# Reading a nanobody interface, one mutation at a time

The target is a cystatin domain-containing protein from Deuterostomia: MATKQKTGGMNEPQKADDEVQGYVDQVKSSVEEAIGRKVEKFEAKLYASQLVNGINYFVKVDTGDGKFVHVRLHKTFQGEVTFNSCQDGKTETEELKYF

The starting binder is a 126-residue nanobody: QVQLVESGGALVQPGGSLRLSCAASGFTFSSYDMRWYRQAPGKEREWVAAIYAIDGSTTYEDSVKGRFTISRDDARNTVYLQMNSLKPEDTAVYYCAARYSSEIYYYGSKNAYRHWGQGTQVTVSS

Predicted complex (target, then binder):
Amino acid sequence: MATKQKTGGMNEPQKADDEVQGYVDQVKSSVEEAIGRKVEKFEAKLYASQLVNGINYFVKVDTGDGKFVHVRLHKTFQGEVTFNSCQDGKTETEELKYF
Amino acid sequence: QVQLVESGGALVQPGGSLRLSCAASGFTFSSYDMRWYRQAPGKEREWVAAIYAIDGSTTYEDSVKGRFTISRDDARNTVYLQMNSLKPEDTAVYYCAARYSSEIYYYGSKNAYRHWGQGTQVTVSS
Repeated sequence: MATKQKTGGMNEPQKADDEVQGYVDQVKSSVEEAIGRKVEKFEAKLYASQLVNGINYFVKVDTGDGKFVHVRLHKTFQGEVTFNSCQDGKTETEELKYF
Repeated sequence: QVQLVESGGALVQPGGSLRLSCAASGFTFSSYDMRWYRQAPGKEREWVAAIYAIDGSTTYEDSVKGRFTISRDDARNTVYLQMNSLKPEDTAVYYCAARYSSEIYYYGSKNAYRHWGQGTQVTVSS
């Protein structure tokens, strides 16, 4: 077995929706601090999830400056969202991978 | 000790061009992302352009896109900002800033641009 039953692997990326947009909006200020700039556009495009104690979300976000940010956040089973980390300077076609 | 020293700021007429330089020392320049920021009187400091160490790619704030070009010369430890078609709205103190390039950025001060120059004044007026 490649993964623990409680912590599944990261699923295949799929189109972001209004629910995922809501999660990244909650951590937008944390992302801005991490990347050192304010962004006007913050549009989730793709995401993958991973079942842990709660759910990890890995989200490709369009920041409107010709670059993308890959965001990792955690949502508890009770719905609380927290920022984990991000990768700056990503391109539109760059693969969304576990990090 | 890390130092960033901007130069090249001047008074220019609208439509003119200017090239800013930022000489860096005290760190391995090729491992750092470089960025230009500007601050107009009475306004918050805003980012202008960035150049990423890992792939040399660039990005620009929308109002300068197509007019400004950021570049770097790793042999000279210098980042440049070529500013064309200058407008009065570009009047500001311009700062260069550096951060250690990383694949992953965590929340907090470790990921922020921590090294800043003293700035160089650009004034666009007739």

The site spans the end of a target helix (Glu33 to Ile35), the loop after it (Gly36, Arg37), a patch around Asp65 and Lys67, and a strand from Phe83 to Gln87 that leads into Asp88 and Gly89. Residues are numbered sequentially along each chain, without an antibody numbering scheme.

All structures and binding outcomes here are computed predictions, and none comes from an experiment. Each variant is compared with its parent, the best design up to that point.

## 1. S31D

How does S31D affect binding?

Prediction: Binding is impaired. The binder's Ser31, in CDR1, has no consistent contact with the target, yet with aspartate there the complex cannot be modelled reliably. The mutation adds a negative charge, but the contacts do not explain why that matters.

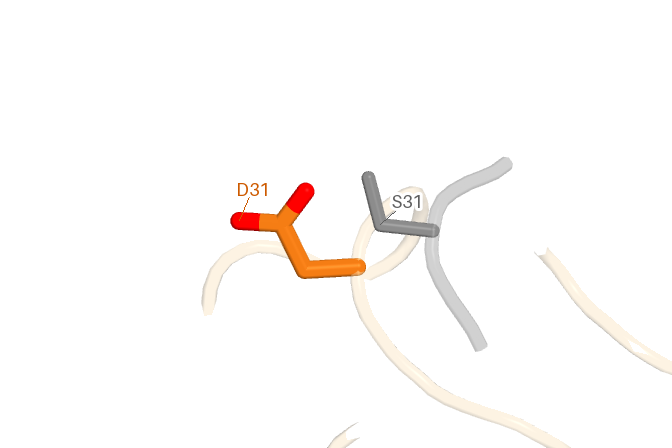
S31D, with the old side chain in gray and the new one in orange; target residues, blue in these close-ups, are too distant to appear here. In every panel, a dashed line is a polar contact in that particular model; the description keeps to bonds found in a majority of the models.

## 2. I104G

True or false: would I104G boost affinity for the target?

Prediction: False; affinity goes down. In the parent, Ile104 of CDR3 rests against the target's Phe99, while the glycine variant has no dependable binding pose. Glycine removes a hydrophobic side chain and makes the backbone more flexible, and either could account for the loss.

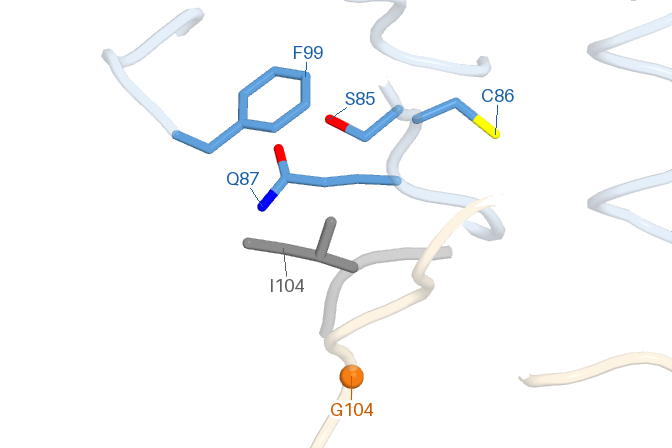
I104G, with the variant overlaid on the parent's pose beside target Ser85, Cys86, Gln87 and Phe99.

## 3. T58R

Is T58R harmful or helpful?

Prediction: Harmful, apparently. Thr58 in CDR2 only grazes the target's Lys67, and with arginine the binder's placement becomes uncertain. A long, positive side chain may be unwelcome near that lysine, though such a faint contact is thin evidence.

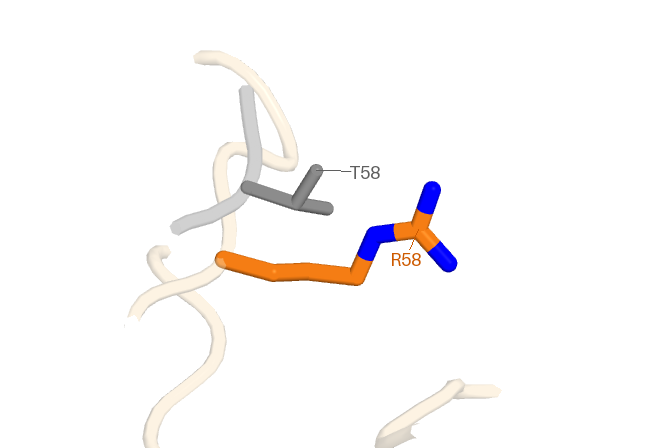
T58R in close-up, with no target residue near enough to be drawn.

## 4. Y52F

What happens to binding with Y52F?

Prediction: Binding stays about level. Tyr52 in CDR2 hydrogen-bonds to target Arg37 and lies against Gly89. Phenylalanine lacks the hydroxyl for that bond, but its ring sits against target Lys67, Asp88 and Gly89. This suggests that the hydroxyl is dispensable in this parent. With no clear gain, tyrosine stays.

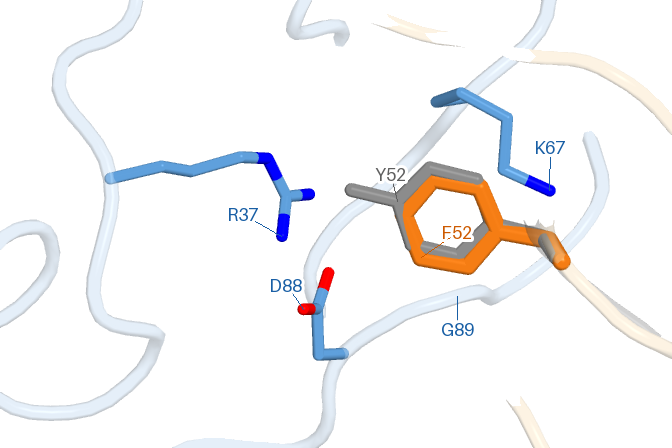
Y52F, with the parent overlaid on the new pose among target Arg37, Lys67, Asp88 and Gly89.

## 5. T59N

Is T59N a gain-of-affinity mutation?

Prediction: No, it reduces affinity. Thr59 in CDR2 lightly brushes the target's Asp65 and Lys67, and the asparagine variant yields no convincing complex. Both side chains are polar, so threonine's compact, branched shape may be what suits this spot.

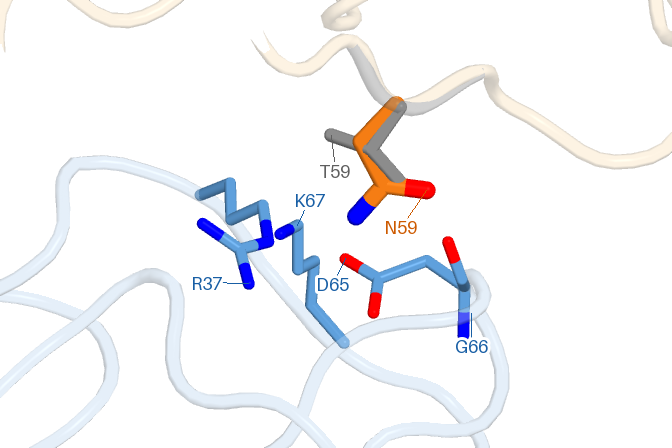
T59N, with the variant superimposed on the parent's pose near target Arg37, Asp65, Gly66 and Lys67.

## 6. Y106S

Should Y106S be avoided?

Prediction: Yes, binding drops. Tyr106 in CDR3 leans on Ser85 in the target's strand. With serine in its place, it is unclear how the binder sits. Serine keeps a hydroxyl but has little of tyrosine's reach or surface, so the missing ring is a plausible cause.

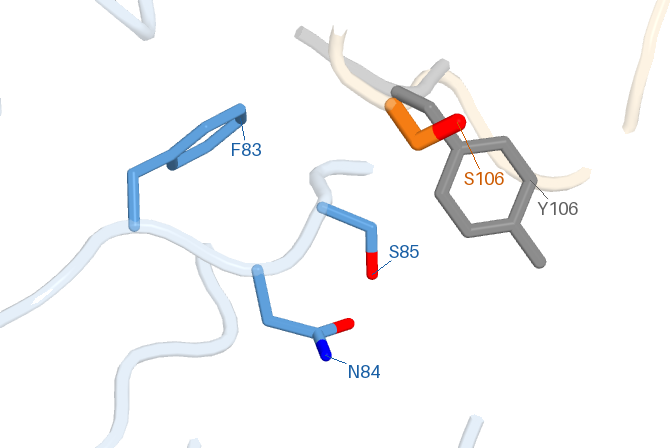
Y106S beside target Phe83, Asn84 and Ser85.

## 7. R114F

How does R114F affect binding?

Prediction: Binding is greatly improved. Arg114 in CDR3 makes no lasting target contact, and phenylalanine only just reaches target Ile35. Elsewhere, the binder's Thr59 and the backbone of Tyr60 gain hydrogen bonds to target Asp65, and binder Asp62 meets target Glu40. Binder Arg99 loses its salt bridge to target Asp88.

The direct contact seems too slight to explain so large a change. An uncharged ring may instead help CDR3 settle in a way that seats the whole binder better. R114F is carried forward in the new parent.

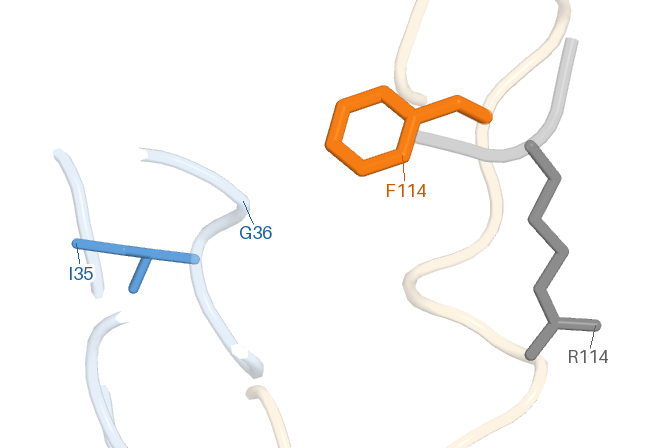
R114F next to target Ile35 and Gly36.

## 8. Y52L

True or false: would Y52L raise affinity?

Prediction: False; affinity falls sharply. In this parent, Tyr52 hydrogen-bonds to target Arg37 and Asp88 while nestling against Lys67, Asp88 and Gly89. The leucine variant cannot be placed on the target with confidence. Since phenylalanine is tolerated in the starting design, the position seems to need a flat aromatic ring, and hydrophobicity alone appears insufficient.

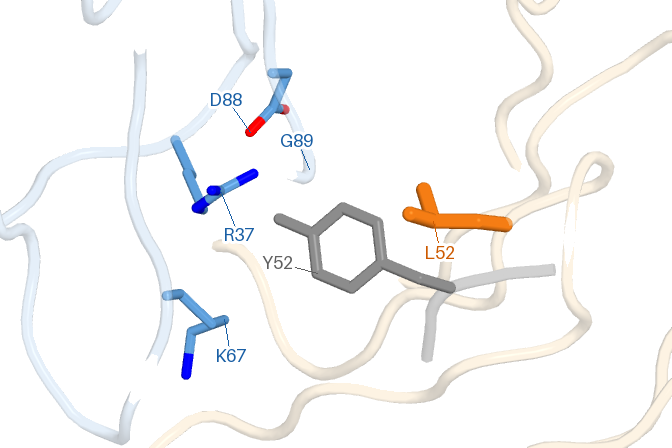
Y52L among target Arg37, Lys67, Asp88 and Gly89.

## 9. R35T

Is R35T harmful or helpful?

Prediction: Very harmful, apparently. The binder's Arg35, in CDR1, hydrogen-bonds to the backbone of target Ile35 and Gly36 and forms a salt bridge with Asp88. Threonine keeps none of these contacts. Binder Arg99 pairs with target Asp88 instead, but it also sits near the like-charged target Arg37 and loses a hydrogen bond to the backbone of target Ala34.

Threonine may simply be too short to fill the space. This variant alone cannot separate the loss of bulk from the loss of polar contacts.

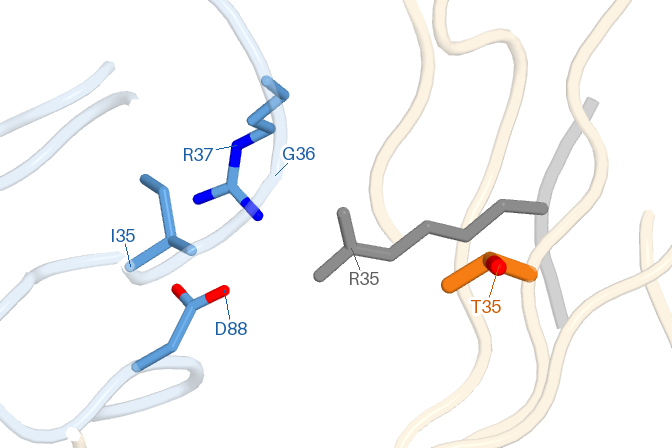
R35T with target Ile35, Gly36, Arg37 and Asp88.

## 10. S57T

What happens to binding with S57T?

Prediction: Binding decreases. Ser57 in CDR2 hydrogen-bonds to target Lys67, whereas threonine merely rests against it. The extra methyl group may turn the hydroxyl away from its partner. The backbone of binder Glu103 also loses its hydrogen bond to target Gln87, and added packing by binder Tyr105 and Tyr107 does not appear to compensate.

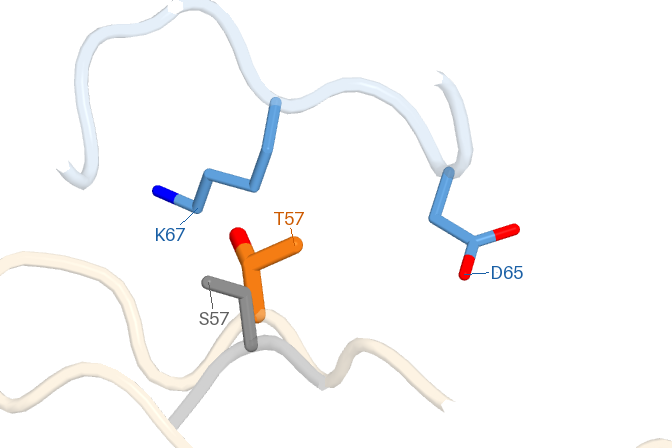
S57T beside target Asp65 and Lys67.

## 11. D55I

Is D55I a gain-of-affinity mutation?

Prediction: No, it reduces affinity severely. Asp55 in CDR2 forms a salt bridge with target Lys67, while isoleucine finds no stable partner. Binder Thr59 also stops packing against target Asp65, and binder Glu103 loses its backbone bond to target Gln87. The likely problem is that a hydrocarbon side chain cannot balance the lysine's charge.

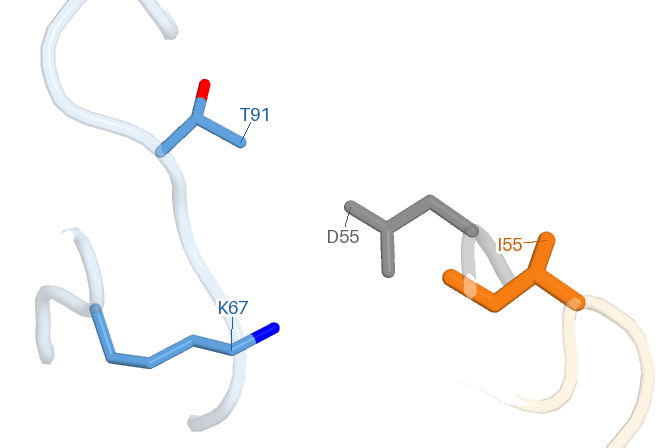
D55I near target Lys67 and Thr91.

## 12. Y107P

Should Y107P be avoided?

Prediction: No, it boosts binding. Tyr107 in CDR3 contacts target Glu33 and Phe83, and proline keeps only Phe83. Nearby, binder Tyr105 gains packing against target Ile35 and Cys86. Hydrogen bonds are lost from binder Arg99 to the backbone of target Ala34 and Ile35, and from binder Glu103 to target Gln87.

Proline restricts the backbone, so it may hold CDR3 in a shape that fits the target well enough to outweigh those losses. Y107P joins R114F in the parent.

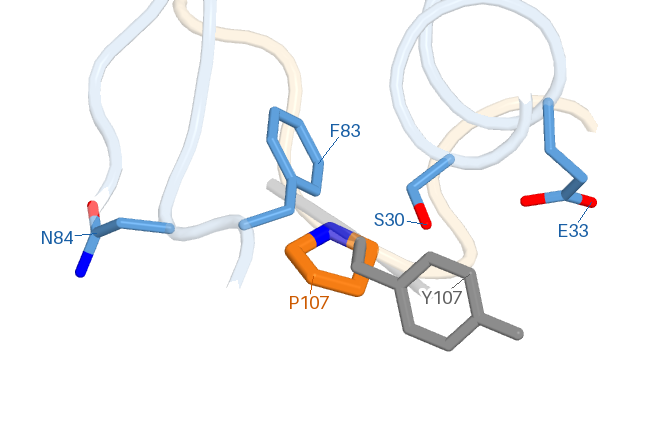
Y107P with target Ser30, Glu33, Phe83 and Asn84.

## 13. P107Q

How does P107Q affect binding?

Prediction: Binding is impaired. Glutamine lies against target Phe83 just as proline does, so the contacts do not explain the difference. Proline's advantage over both tyrosine and glutamine fits the idea that backbone shape matters here.

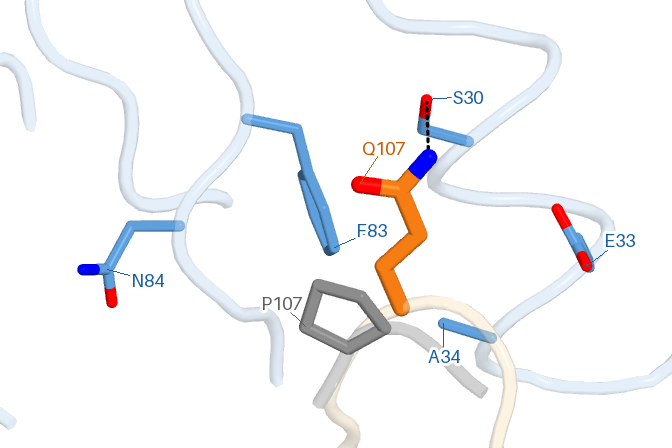
P107Q near target Ser30, Glu33, Ala34, Phe83 and Asn84.

## 14. Y105I

True or false: would Y105I increase affinity?

Prediction: False; affinity goes down. Tyr105 in CDR3 touches target Ala34, Ile35, Cys86 and Asp88, and its backbone hydrogen-bonds to that of Cys86. Isoleucine preserves everything but the Asp88 contact, which suggests that tyrosine's longer reach is useful. Binder Thr59 also gains packing against target Lys67 but loses its hydrogen bond to Asp65, so part of the cost may arise there.

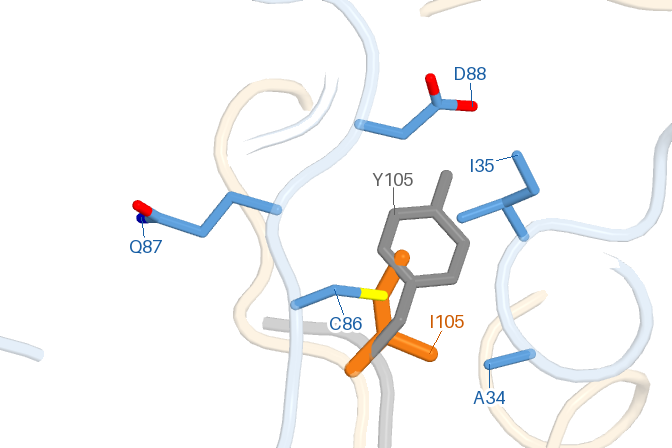
Y105I among target Ala34, Ile35, Cys86, Gln87 and Asp88.

## 15. Y52A

Is Y52A harmful or helpful?

Prediction: Very harmful, apparently. Alanine retains none of Tyr52's contacts with target Arg37, Lys67, Asp88 and Gly89, and the binder shifts position. Its Asp55 and Ser57 lose their bonds to target Lys67, and its Thr59 loses the bond to target Asp65.

New contacts appear, including a salt bridge from binder Glu44 to target Lys38, but they do not rescue predicted binding. The ring at position 52 seems to position much of CDR2.

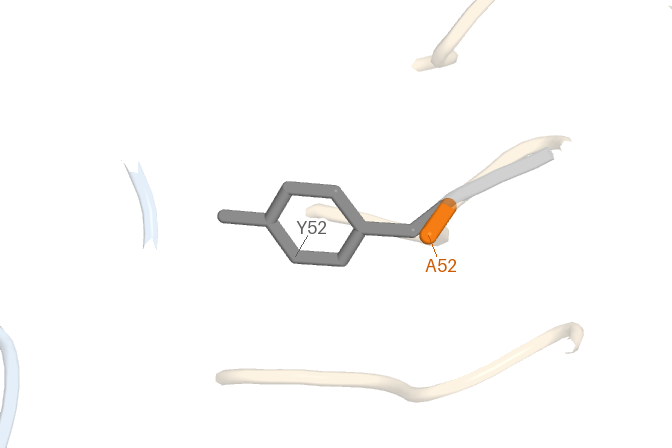
Y52A, with the parent overlaid on the new pose and no target residue close enough to show.

## 16. F114Y

What happens to binding with F114Y?

Prediction: Binding stays roughly the same. Binder Phe114 skims target Ile35, and tyrosine adds a hydrogen bond to that residue's backbone. Such a bond may gain little because both partners must give up water to form it. Either ring appears acceptable, and the parent keeps phenylalanine.

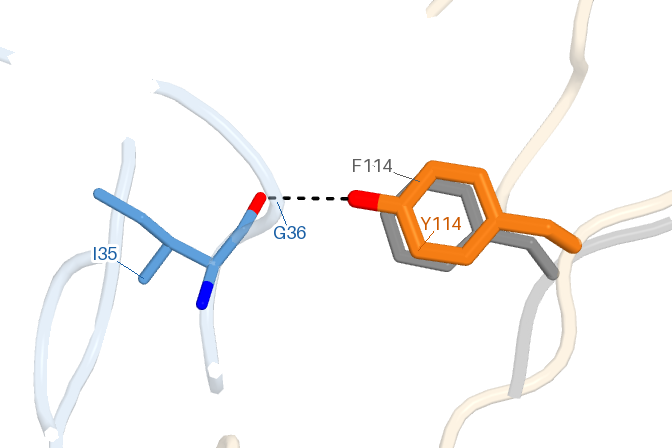
F114Y next to target Ile35 and Gly36.

## 17. Y52R

Is Y52R a gain-of-affinity mutation?

Prediction: No, it reduces affinity greatly. Where Tyr52 bridges target Arg37 and Asp88, arginine makes no persistent contact. Binder Arg35 also loses its salt bridge to target Asp88, and binder Asp55 and Ser57 lose their bonds to target Lys67. Repulsion from target Arg37 and Lys67 may contribute, but the feature shared with leucine and alanine is the missing aromatic ring.

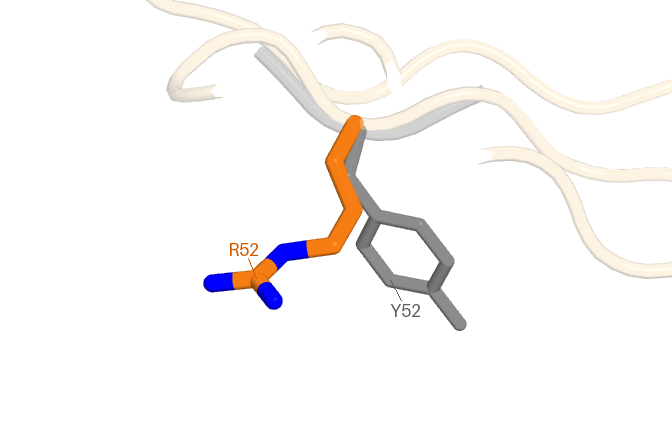
Y52R, with the parent superimposed on the new pose and no target residue within drawing range.

## 18. R35F

Should R35F be avoided?

Prediction: No, it boosts binding. Binder Arg35 bonds to target Asp88 and the backbone of Ile35 and Gly36, but it also lies near the positive charge of target Arg37. Phenylalanine makes only glancing contact with target Ile35 and Gly36.

Binder Arg99 takes over the bonds to target Ile35 and Asp88, and binder Glu103 regains its backbone bond to target Gln87. Binder Tyr105 gives up its packing against target Ile35 and Cys86.

Removing the charge is probably not the whole explanation, since threonine does that too and fares far worse in an earlier parent. Phenylalanine may succeed by relieving the repulsion while still filling the space. R35F is kept.

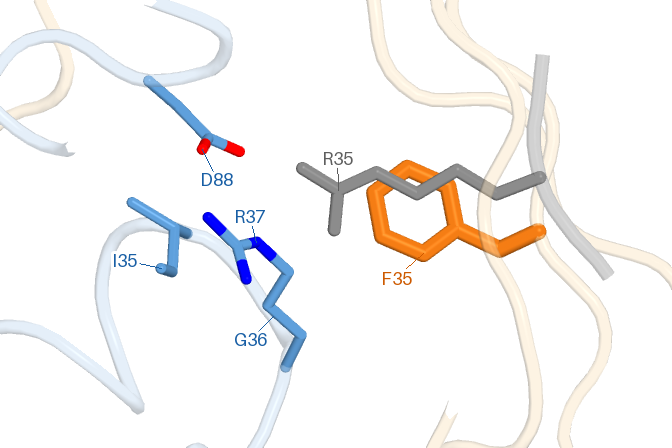
R35F with target Ile35, Gly36, Arg37 and Asp88.

## What this target wants from a binder

The best design overall is R35F/Y107P/R114F, predicted to bind far better than the starting nanobody: QVQLVESGGALVQPGGSLRLSCAASGFTFSSYDMFWYRQAPGKEREWVAAIYAIDGSTTYEDSVKGRFTISRDDARNTVYLQMNSLKPEDTAVYYCAARYSSEIYYPGSKNAYFHWGQGTQVTVSS

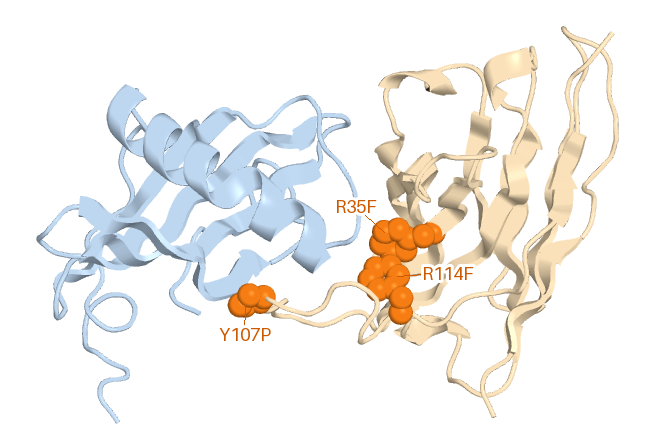
The whole final complex, with the target in pale blue, the binder in pale orange and the side chains that differ from the start as orange spheres.

In CDR2, the predictions favor an aromatic ring at position 52, set among target Arg37, Lys67, Asp88 and Gly89. Around it they favor small, well-placed polar side chains: Asp55 and Ser57 for target Lys67, and Thr59 for target Asp65.

In CDR3, they favor substantial side chains for packing, with Ile104 on target Phe99, Tyr105 on Ala34 and Asp88, and Tyr106 on Ser85. Proline is the preferred residue at binder position 107, beside target Phe83. Uncharged rings do best near target Ile35 and Gly36, with phenylalanine at binder position 35 and phenylalanine or tyrosine at 114.

The final model also has binder Arg99 paired with target Asp88, while framework residues Tyr37, Trp47 and Lys65 meet target Gly36, Arg37 and Asp65, respectively. No variant tests these positions.

The predictions argue most strongly against a non-aromatic residue at binder position 52, a hydrophobic replacement for Asp55, and a side chain as small as threonine at 35. They also disfavor shrinking residues 104 to 106, the conservative-looking S57T and T59N, and the added charges of S31D and T58R.